# Substitutions in a nanobody against a sigma-70 region 4 domain protein

The target is an RNA polymerase sigma-70 region 4 domain-containing protein from Actinomycetes.

Target sequence, possibly one domain of the protein: MKEYTVTATRVHGLWELDVPGVGVTQSTTAGGAEEMVRDYLDCLGVAEADTAPIAIVWHIAPEIDARIIEAREDAAKAAELQAQASRINRETVVLLKERGMTGRDIAAVLGISEQRVSQLSKAA

Starting nanobody, numbered sequentially rather than by an antibody scheme: QVQLQESGGGLVQAGGSLRLSCAASGRTDSIKSMGWFRKAPGKEREFVAAISYILDRIYYADSVKGRFAFSRDNAKNTVYLQMNSLKPEDTAVYYCVALRGNALVPRTPKLYAYWGQGTQVTVSS

Computed backbone of the complex, before any changes:
């Protein structure tokens, strides 16, 4: 199973797509880049062209690239922390129900909606 | 419908230089990239260098970066490969190639539609 890390560079209003070990293609839009890489791999007869993991690394300018990376990393950390809080809340709902607490009181204690308490009880 | 004619090969001592030329004729208006591959005895055809006319960028194999310089003369539909600091491992038949499609610079021979007859480069040590 081969993974492709494609370097996308903005060149003359287009995106240069450098596919390691395979070659260079292009896309007129950033959004179309993955499809262009898959089509390129397919045209070259690469096995698993339609299923291989493709990661695109964007290069615009060093200071802009750094800002994009920072924001993406922060968003990923926030998503991880949110998932962790949801796991903790789910476990806590179970523990409070075992103590005989109502969903209404659980929602108030945890600072979440009664609907959310109900969702967490069913997912547990 | 596109014909490619290489010239400039020959015998040279290690450390020497050669300049390869490739003239394109026929229906050249649709060519999207041109470049060079080489074939040494007992080896597969190897990508050397190419230009994408769409991106206006030149690409080199790692083994030749800093030693070979690709250039073009659009008025004559001709590309050149200046080969400096030649090594015995550069010995090969060098082929001019051209491609018409959106597959701009493949590193393998499959998508190049047009091939020259080849010119021999021999580097003695």
């Amino acid at each position: 199973m081969k993974e492709y890390t494609v370097t996308a560079t903005r060149v003359h209003g287009l995106w240069e797509l450098d596919v390691p070990g395979v070659g260079v293609t292009q896309s007129t839009t950033a959004g179309g880049a993955e499809e262009m890489v898959r089509d390129y791999l397919d045209c070259l007869g690469v096995a698993e062209a339609d299923t291989a993991p493709i990661a695109i690394v964007w290069h615009i300018a060093p200071e802009i690239d750094a800002r994009i990376i920072e924001a993406r990393e922060d968003a990923a950390k926030a998503a991880e922390l949110q998932a962790q809080a949801s796991r903790i809340n789910r476990e806590t709902v179970v523990l409070l129900k075992e103590r005989g607490m109502t969903g209404r009181d659980i929602a108030a204690v945890l600072g979440i909606s009664e609907q959310r308490v109900s969702q967490l009880s069913k997912a547990a | 419908q596109v014909q490619l004619q290489e010239s400039g090969g020959g015998l040279v001592q290690a450390g020497g230089s050669l300049r390869l030329s490739c003239a394109a004729s026929g229906r050249t208006d649709s060519i999207k990239s041109m470049g060079w591959f080489r074939k040494a005895p007992g080896k597969e055809r190897e990508f050397v260098a190419a230009i994408s006319y769409i991106l206006d960028r030149i690409y080199y194999a790692d083994s030749v970066k800093g030693r070979f310089a690709f250039s073009r003369d659009n008025a004559k539909n001709t590309v050149y490969l200046q080969m400096n600091s030649l090594k015995p491992e550069d010995t090969a038949v060098y082929y001019c190639v051209a491609l018409r499609g959106n597959a701009l610079v493949p590193r393998t021979p499959k998508l190049y539609a047009y091939w020259g007859q080849g010119t021999q480069v021999t580097v003695s040590s």

All structures and effects described here are computed predictions of the binding interface, not measurements.

## A103->K

The substitution A103->K, in the nanobody's CDR3, is predicted to improve binding. The original alanine touches only Y40, on a helix of the target. Lysine keeps that contact, extends to the target's C43 and D39, and forms a salt bridge with D39. Next door, the nanobody's L104 gains a side-chain contact with the target's V24.

Lysine plausibly suits this spot because its hydrocarbon stem can lie along the helix while its charged tip reaches an acidic partner. This mutant becomes the current lead.

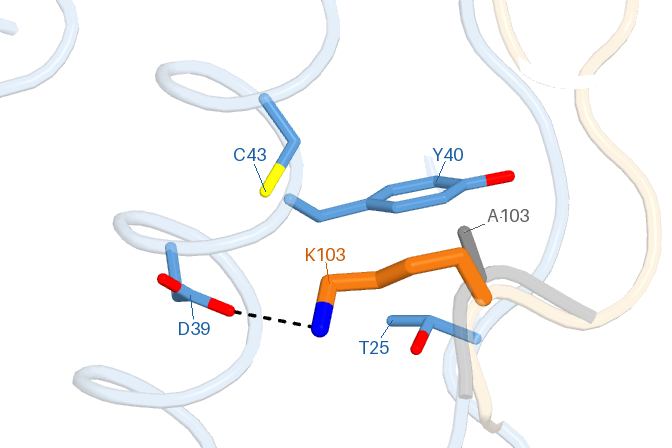
A103->K with target residues T25, D39, Y40 and C43, showing the old side chain in gray, the new one in orange and the target's residues in blue. Only one of the repeated predictions is pictured each time, with dashes for its possible hydrogen bonds; a bond that most other predictions lack is treated as absent in the text.

## L104->G

With L104->G, at the next CDR3 position, the modelled interaction gets stronger. Leucine lies against V24, T25 and Q26 on a target strand, whereas glycine hardly grazes them. Other nanobody residues take up the contact: I54 and L55 of CDR2 now meet Q26, and N102 makes a backbone hydrogen bond with it. K103 no longer rests against the target's Y40.

The likely explanation is that leucine occupies space that its neighbours use better. Glycine's flexible backbone may also help the loop settle. The mutant, carrying both K103 and G104, becomes the current lead.

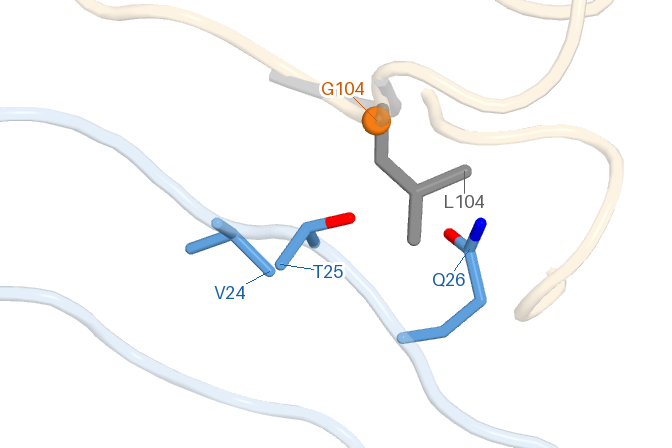
L104->G with target residues V24, T25 and Q26.

## L55->Q

L55->Q, in CDR2, is predicted to be very harmful. In the current lead, this leucine nestles among the target's V11, L14, E16 and Q26, all on strands. The glutamine mutant yields no reliable model of the complex, so its contacts cannot be described.

Glutamine is close to leucine in size but ends in a polar amide. Against V11 and L14, that group would probably give up water without finding good hydrogen-bonding partners. L55 stays.

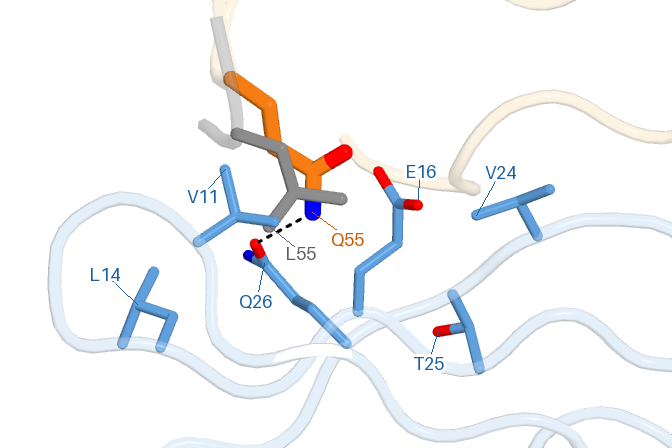
L55->Q with target residues V11, L14, E16, V24, T25 and Q26.

## Y59->K

A large predicted loss follows Y59->K, also in CDR2. The tyrosine lies across the target's E16 and V24 and donates a hydrogen bond to E16. With lysine here, the nanobody cannot be placed on the target with any certainty.

Lysine could in principle pair with E16, but a thin, flexible chain is a poor replacement for a flat ring. The result suggests that covering this surface matters more than adding a complementary charge. The substitution is not kept.

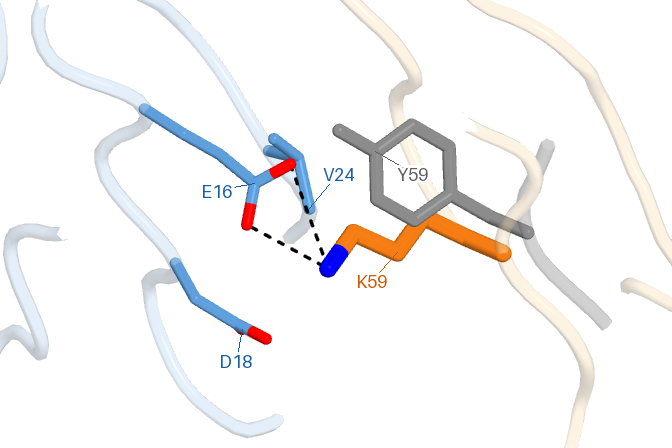
Y59->K with target residues E16, D18 and V24.

## Y59->F

Y59->F is predicted to be harmless, though it brings no clear gain. Phenylalanine lacks the hydroxyl group and so loses the hydrogen bond to the target's E16, but its ring still covers E16 and V24.

Together with the lysine mutant, this points to the ring as the useful part of the residue. An exposed hydrogen bond often adds little, because water can satisfy both partners nearly as well. The current lead retains Y59.

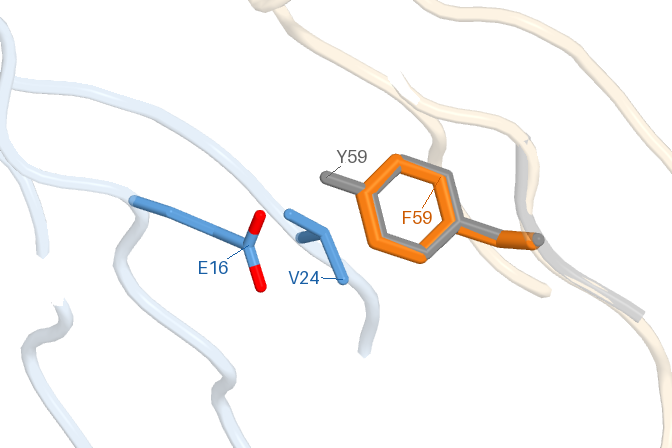
Y59->F with target residues E16 and V24.

## D56->S

The CDR2 substitution D56->S leaves predicted binding essentially unchanged. Aspartate only brushes H12, in a loop of the target, and serine does the same.

Removing the negative charge has no evident cost or benefit, as would be expected of a residue at the rim of the interface that faces mostly solvent. D56 remains in the current lead.

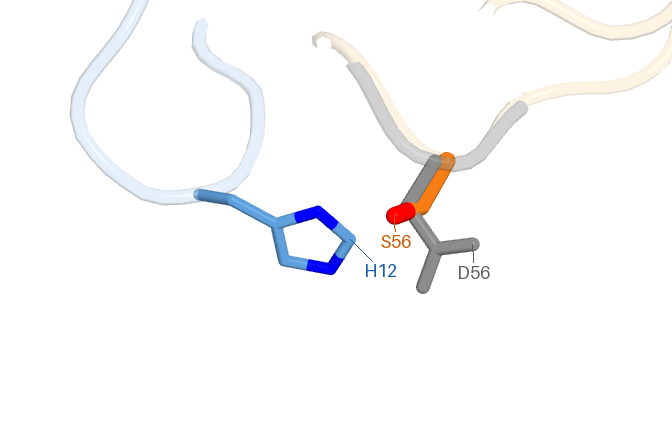
D56->S with target residue H12.

## G104->Y

G104->Y, in CDR3, is predicted to weaken binding sharply. Where glycine scarcely meets the target, tyrosine presses against T25, Y40 and C43 and hydrogen-bonds to D39. The rest of the nanobody's contacts shift as well. I54 gains contact with the target's L14, K103 forms a backbone hydrogen bond with T25, and K110 bonds to the backbone of L44. However, K103 loses its backbone hydrogen bond with Y40, P106 leaves L44, and L111 leaves C43.

The ring appears to make its own contacts at the expense of CDR3's fit along the target helix. Both leucine and tyrosine fare worse than glycine, suggesting that bulk is unwelcome here. G104 is retained.

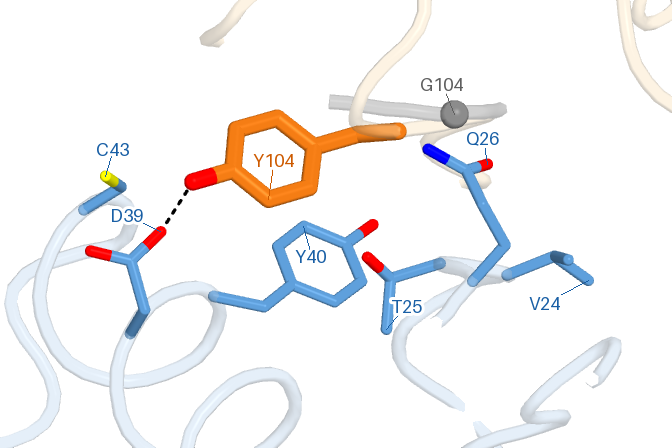
G104->Y with target residues V24, T25, Q26, D39, Y40 and C43.

## I54->T

The modelled interaction gets weaker with I54->T, in CDR2. Both residues touch the target's Q26, and the one contact lost lies elsewhere: the backbone hydrogen bond between the nanobody's K103 and the target's Y40.

Threonine keeps the branched shape of isoleucine but is smaller and more polar, so it may support Q26 less snugly. The contacts do not explain how the effect reaches CDR3. The current lead keeps I54.

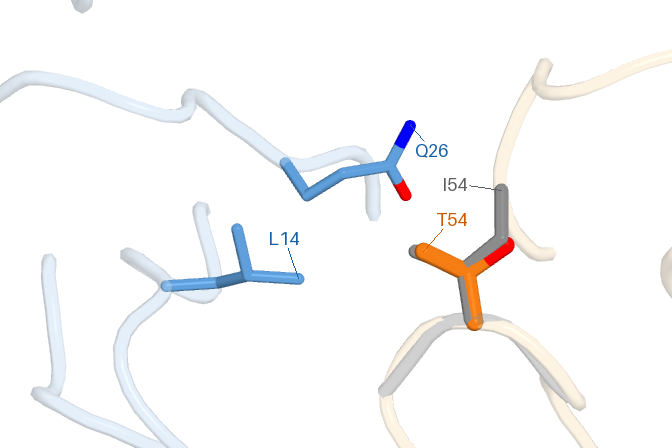
I54->T with target residues L14 and Q26.

## L55->P

L55->P is predicted to impair binding severely. The leucine's contacts with the target's V11, L14, E16 and Q26 give way to a mutant for which no dependable bound arrangement emerges.

Proline is nonpolar, but its ring folds back onto the backbone, shortening its reach and restricting the shape of CDR2. Given the glutamine result, this position seems to need a side chain that is both hydrophobic and long enough to meet the target strands. Leucine is kept.

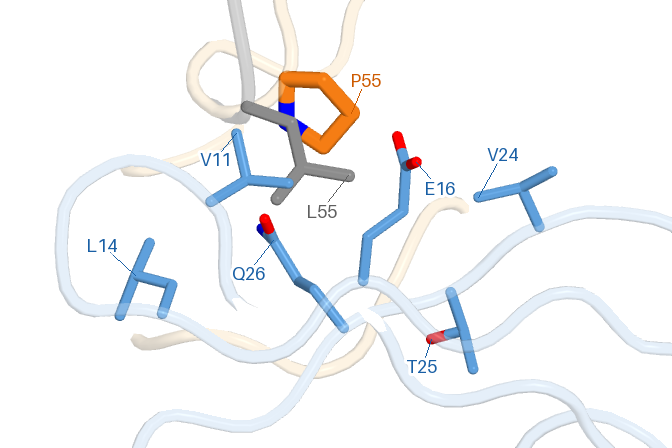
L55->P with target residues V11, L14, E16, V24, T25 and Q26.

## D56->H

D56->H produces neither a clear predicted gain nor a loss. Histidine settles against the target's H12, which aspartate barely reaches.

The added contact is probably too peripheral to matter. Since aspartate, serine and histidine all perform alike, this position appears tolerant of changes in both size and charge. The current lead is unchanged.

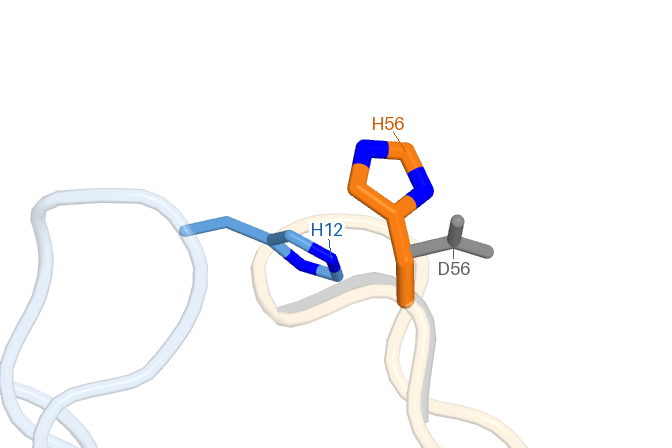
D56->H with target residue H12.

## R57->Y

For R57->Y, in CDR2, the predicted loss is large. Arginine lies against the target's V11 and forms a salt bridge with E16. The tyrosine mutant has no trustworthy position on the target.

Arginine offers a hydrocarbon stem for the valine and a positive tip for the glutamate. Tyrosine has nonpolar surface but lacks the charge and the flexibility, which may be why it cannot stand in. R57 stays.

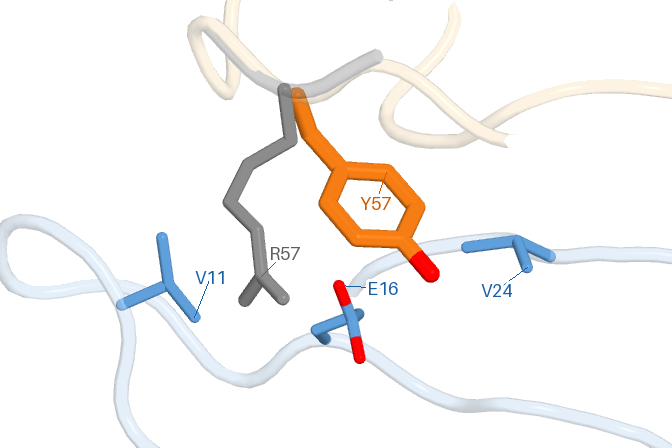
R57->Y with target residues V11, E16 and V24, the mutant being laid onto the earlier design's pose.

## L111->Y

L111->Y, in CDR3, is predicted to be strongly harmful. Leucine contacts both C43 and L44 on the target helix, while tyrosine reaches only L44. The nanobody also loses the contact of P106 with L44 and the backbone hydrogen bond of N102 with Q26.

These scattered losses suggest that the larger ring does not fit leucine's place and shifts the nanobody on the target. The substitution is not carried forward.

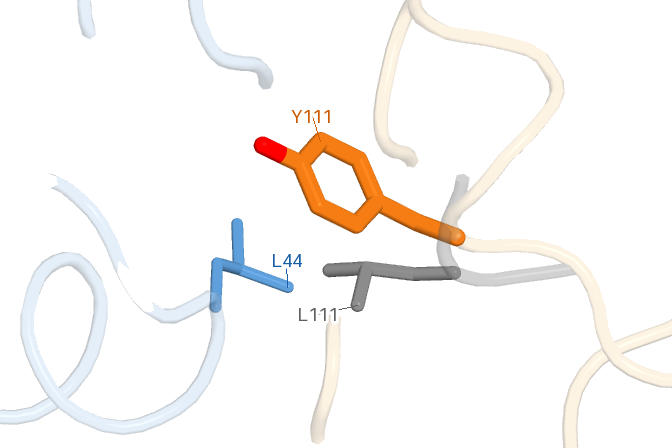
L111->Y with target residue L44, the old binder being laid onto the new pose.

## R57->L

With R57->L, the modelled interaction becomes much weaker. The arginine's salt bridge with the target's E16 and its contact with V11 both disappear, and leucine lies against T25 instead. The nanobody's K103 also loses its backbone hydrogen bond with Y40.

The change of partner indicates that the nanobody sits differently. Neither an aromatic nor an aliphatic residue replaces arginine, which supports the inference that its pairing with E16 helps hold CDR2 in position. The current lead keeps R57.

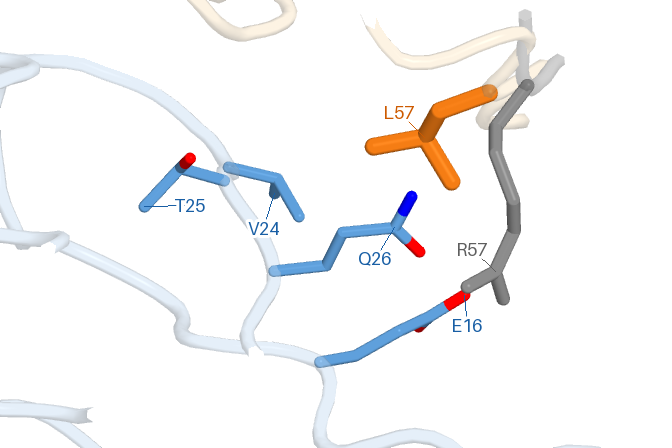
R57->L with target residues E16, V24, T25 and Q26, the old binder being laid onto the new pose.

## L111->F

L111->F is predicted to weaken binding greatly. Like tyrosine, phenylalanine keeps leucine's contact with the target's L44 but not with C43. The neighbouring nanobody residue, K110, also loses touch with L44.

Phenylalanine has no hydroxyl, so polarity alone is unlikely to account for the tyrosine result. A broad, rigid ring seems to be the wrong shape for this patch. L111 is retained.

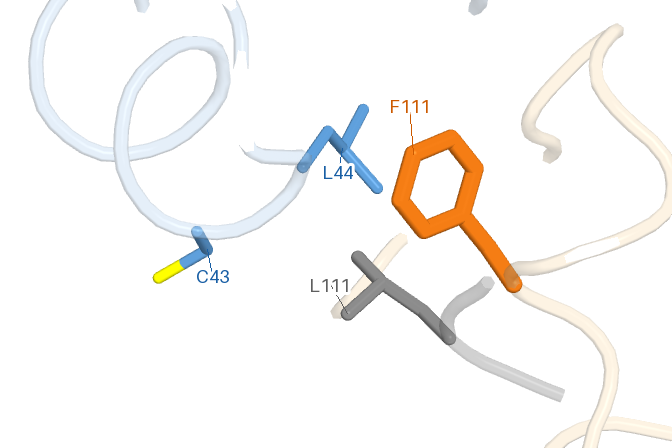
L111->F with target residues C43 and L44.

## L111->V

L111->V brings a predicted loss, though a smaller one than either aromatic substitution. Valine touches the target's L44 but misses C43, and the nanobody's K110 again parts from L44.

Valine is one carbon shorter than leucine and probably cannot span both helix residues. All three replacements lose C43, suggesting that leucine's particular length and branching matter. The current lead stands.

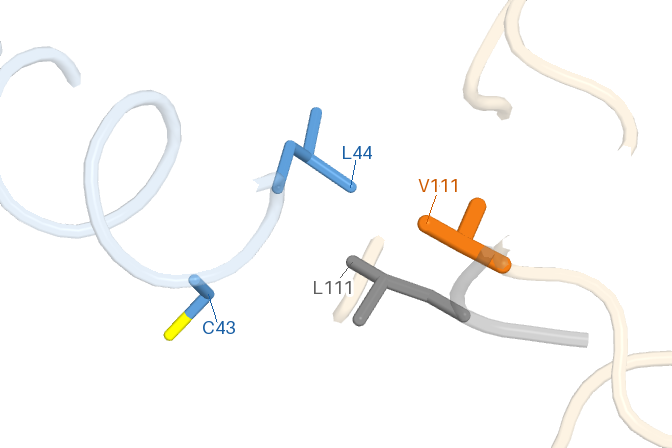
L111->V with target residues C43 and L44.

## The resulting design

The best design overall carries A103->K and L104->G. It is predicted to bind much more strongly than the starting nanobody, and its modelled interface is of moderate confidence.

Its sequence: QVQLQESGGGLVQAGGSLRLSCAASGRTDSIKSMGWFRKAPGKEREFVAAISYILDRIYYADSVKGRFAFSRDNAKNTVYLQMNSLKPEDTAVYYCVALRGNKGVPRTPKLYAYWGQGTQVTVSS

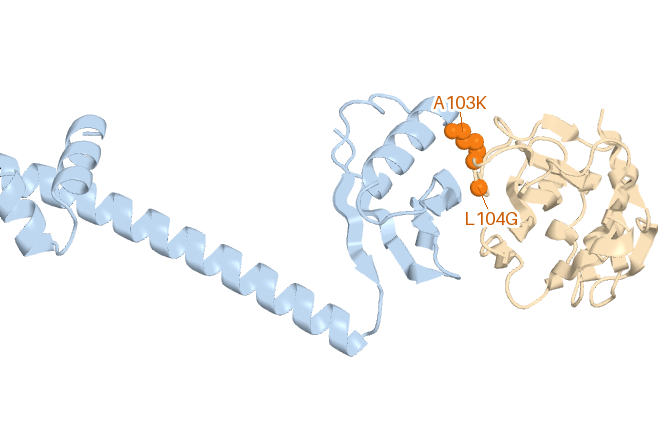
The whole final complex, with the target in pale blue, the nanobody in pale orange and the side chains that differ from the start as orange spheres.

## What this target wants from a binder

The predictions favor a binder that holds the target's strands and the adjoining helix together. In CDR2, they favor leucine at 55 against the target's V11 and L14, arginine at 57 paired with E16, and an aromatic ring at 59, either tyrosine or phenylalanine, over E16 and V24. Isoleucine is preferred to threonine at 54, beside the target's Q26, while 56 accepts each residue tried.

In CDR3, V105 and R107 make backbone-to-backbone hydrogen bonds with the target's V24 and V22, N102 bonds with Q26, and P106 and K110 rest on L44, although none of these nanobody positions is tested by substitution. Lysine is favored over alanine at 103. Its salt bridge with the target's D39 is not evident in the final model, where it makes a backbone hydrogen bond with Y40, so the source of its advantage remains uncertain. Glycine is favored at 104, apparently to leave room for its neighbours, and leucine at 111 to span the target's C43 and L44.

The predictions argue against glutamine or proline at 55, uncharged replacements at 57, lysine in place of the ring at 59, bulk at 104, and rings or a shorter side chain at 111. They favor preserving the fit of both loops over adding contacts at any single residue.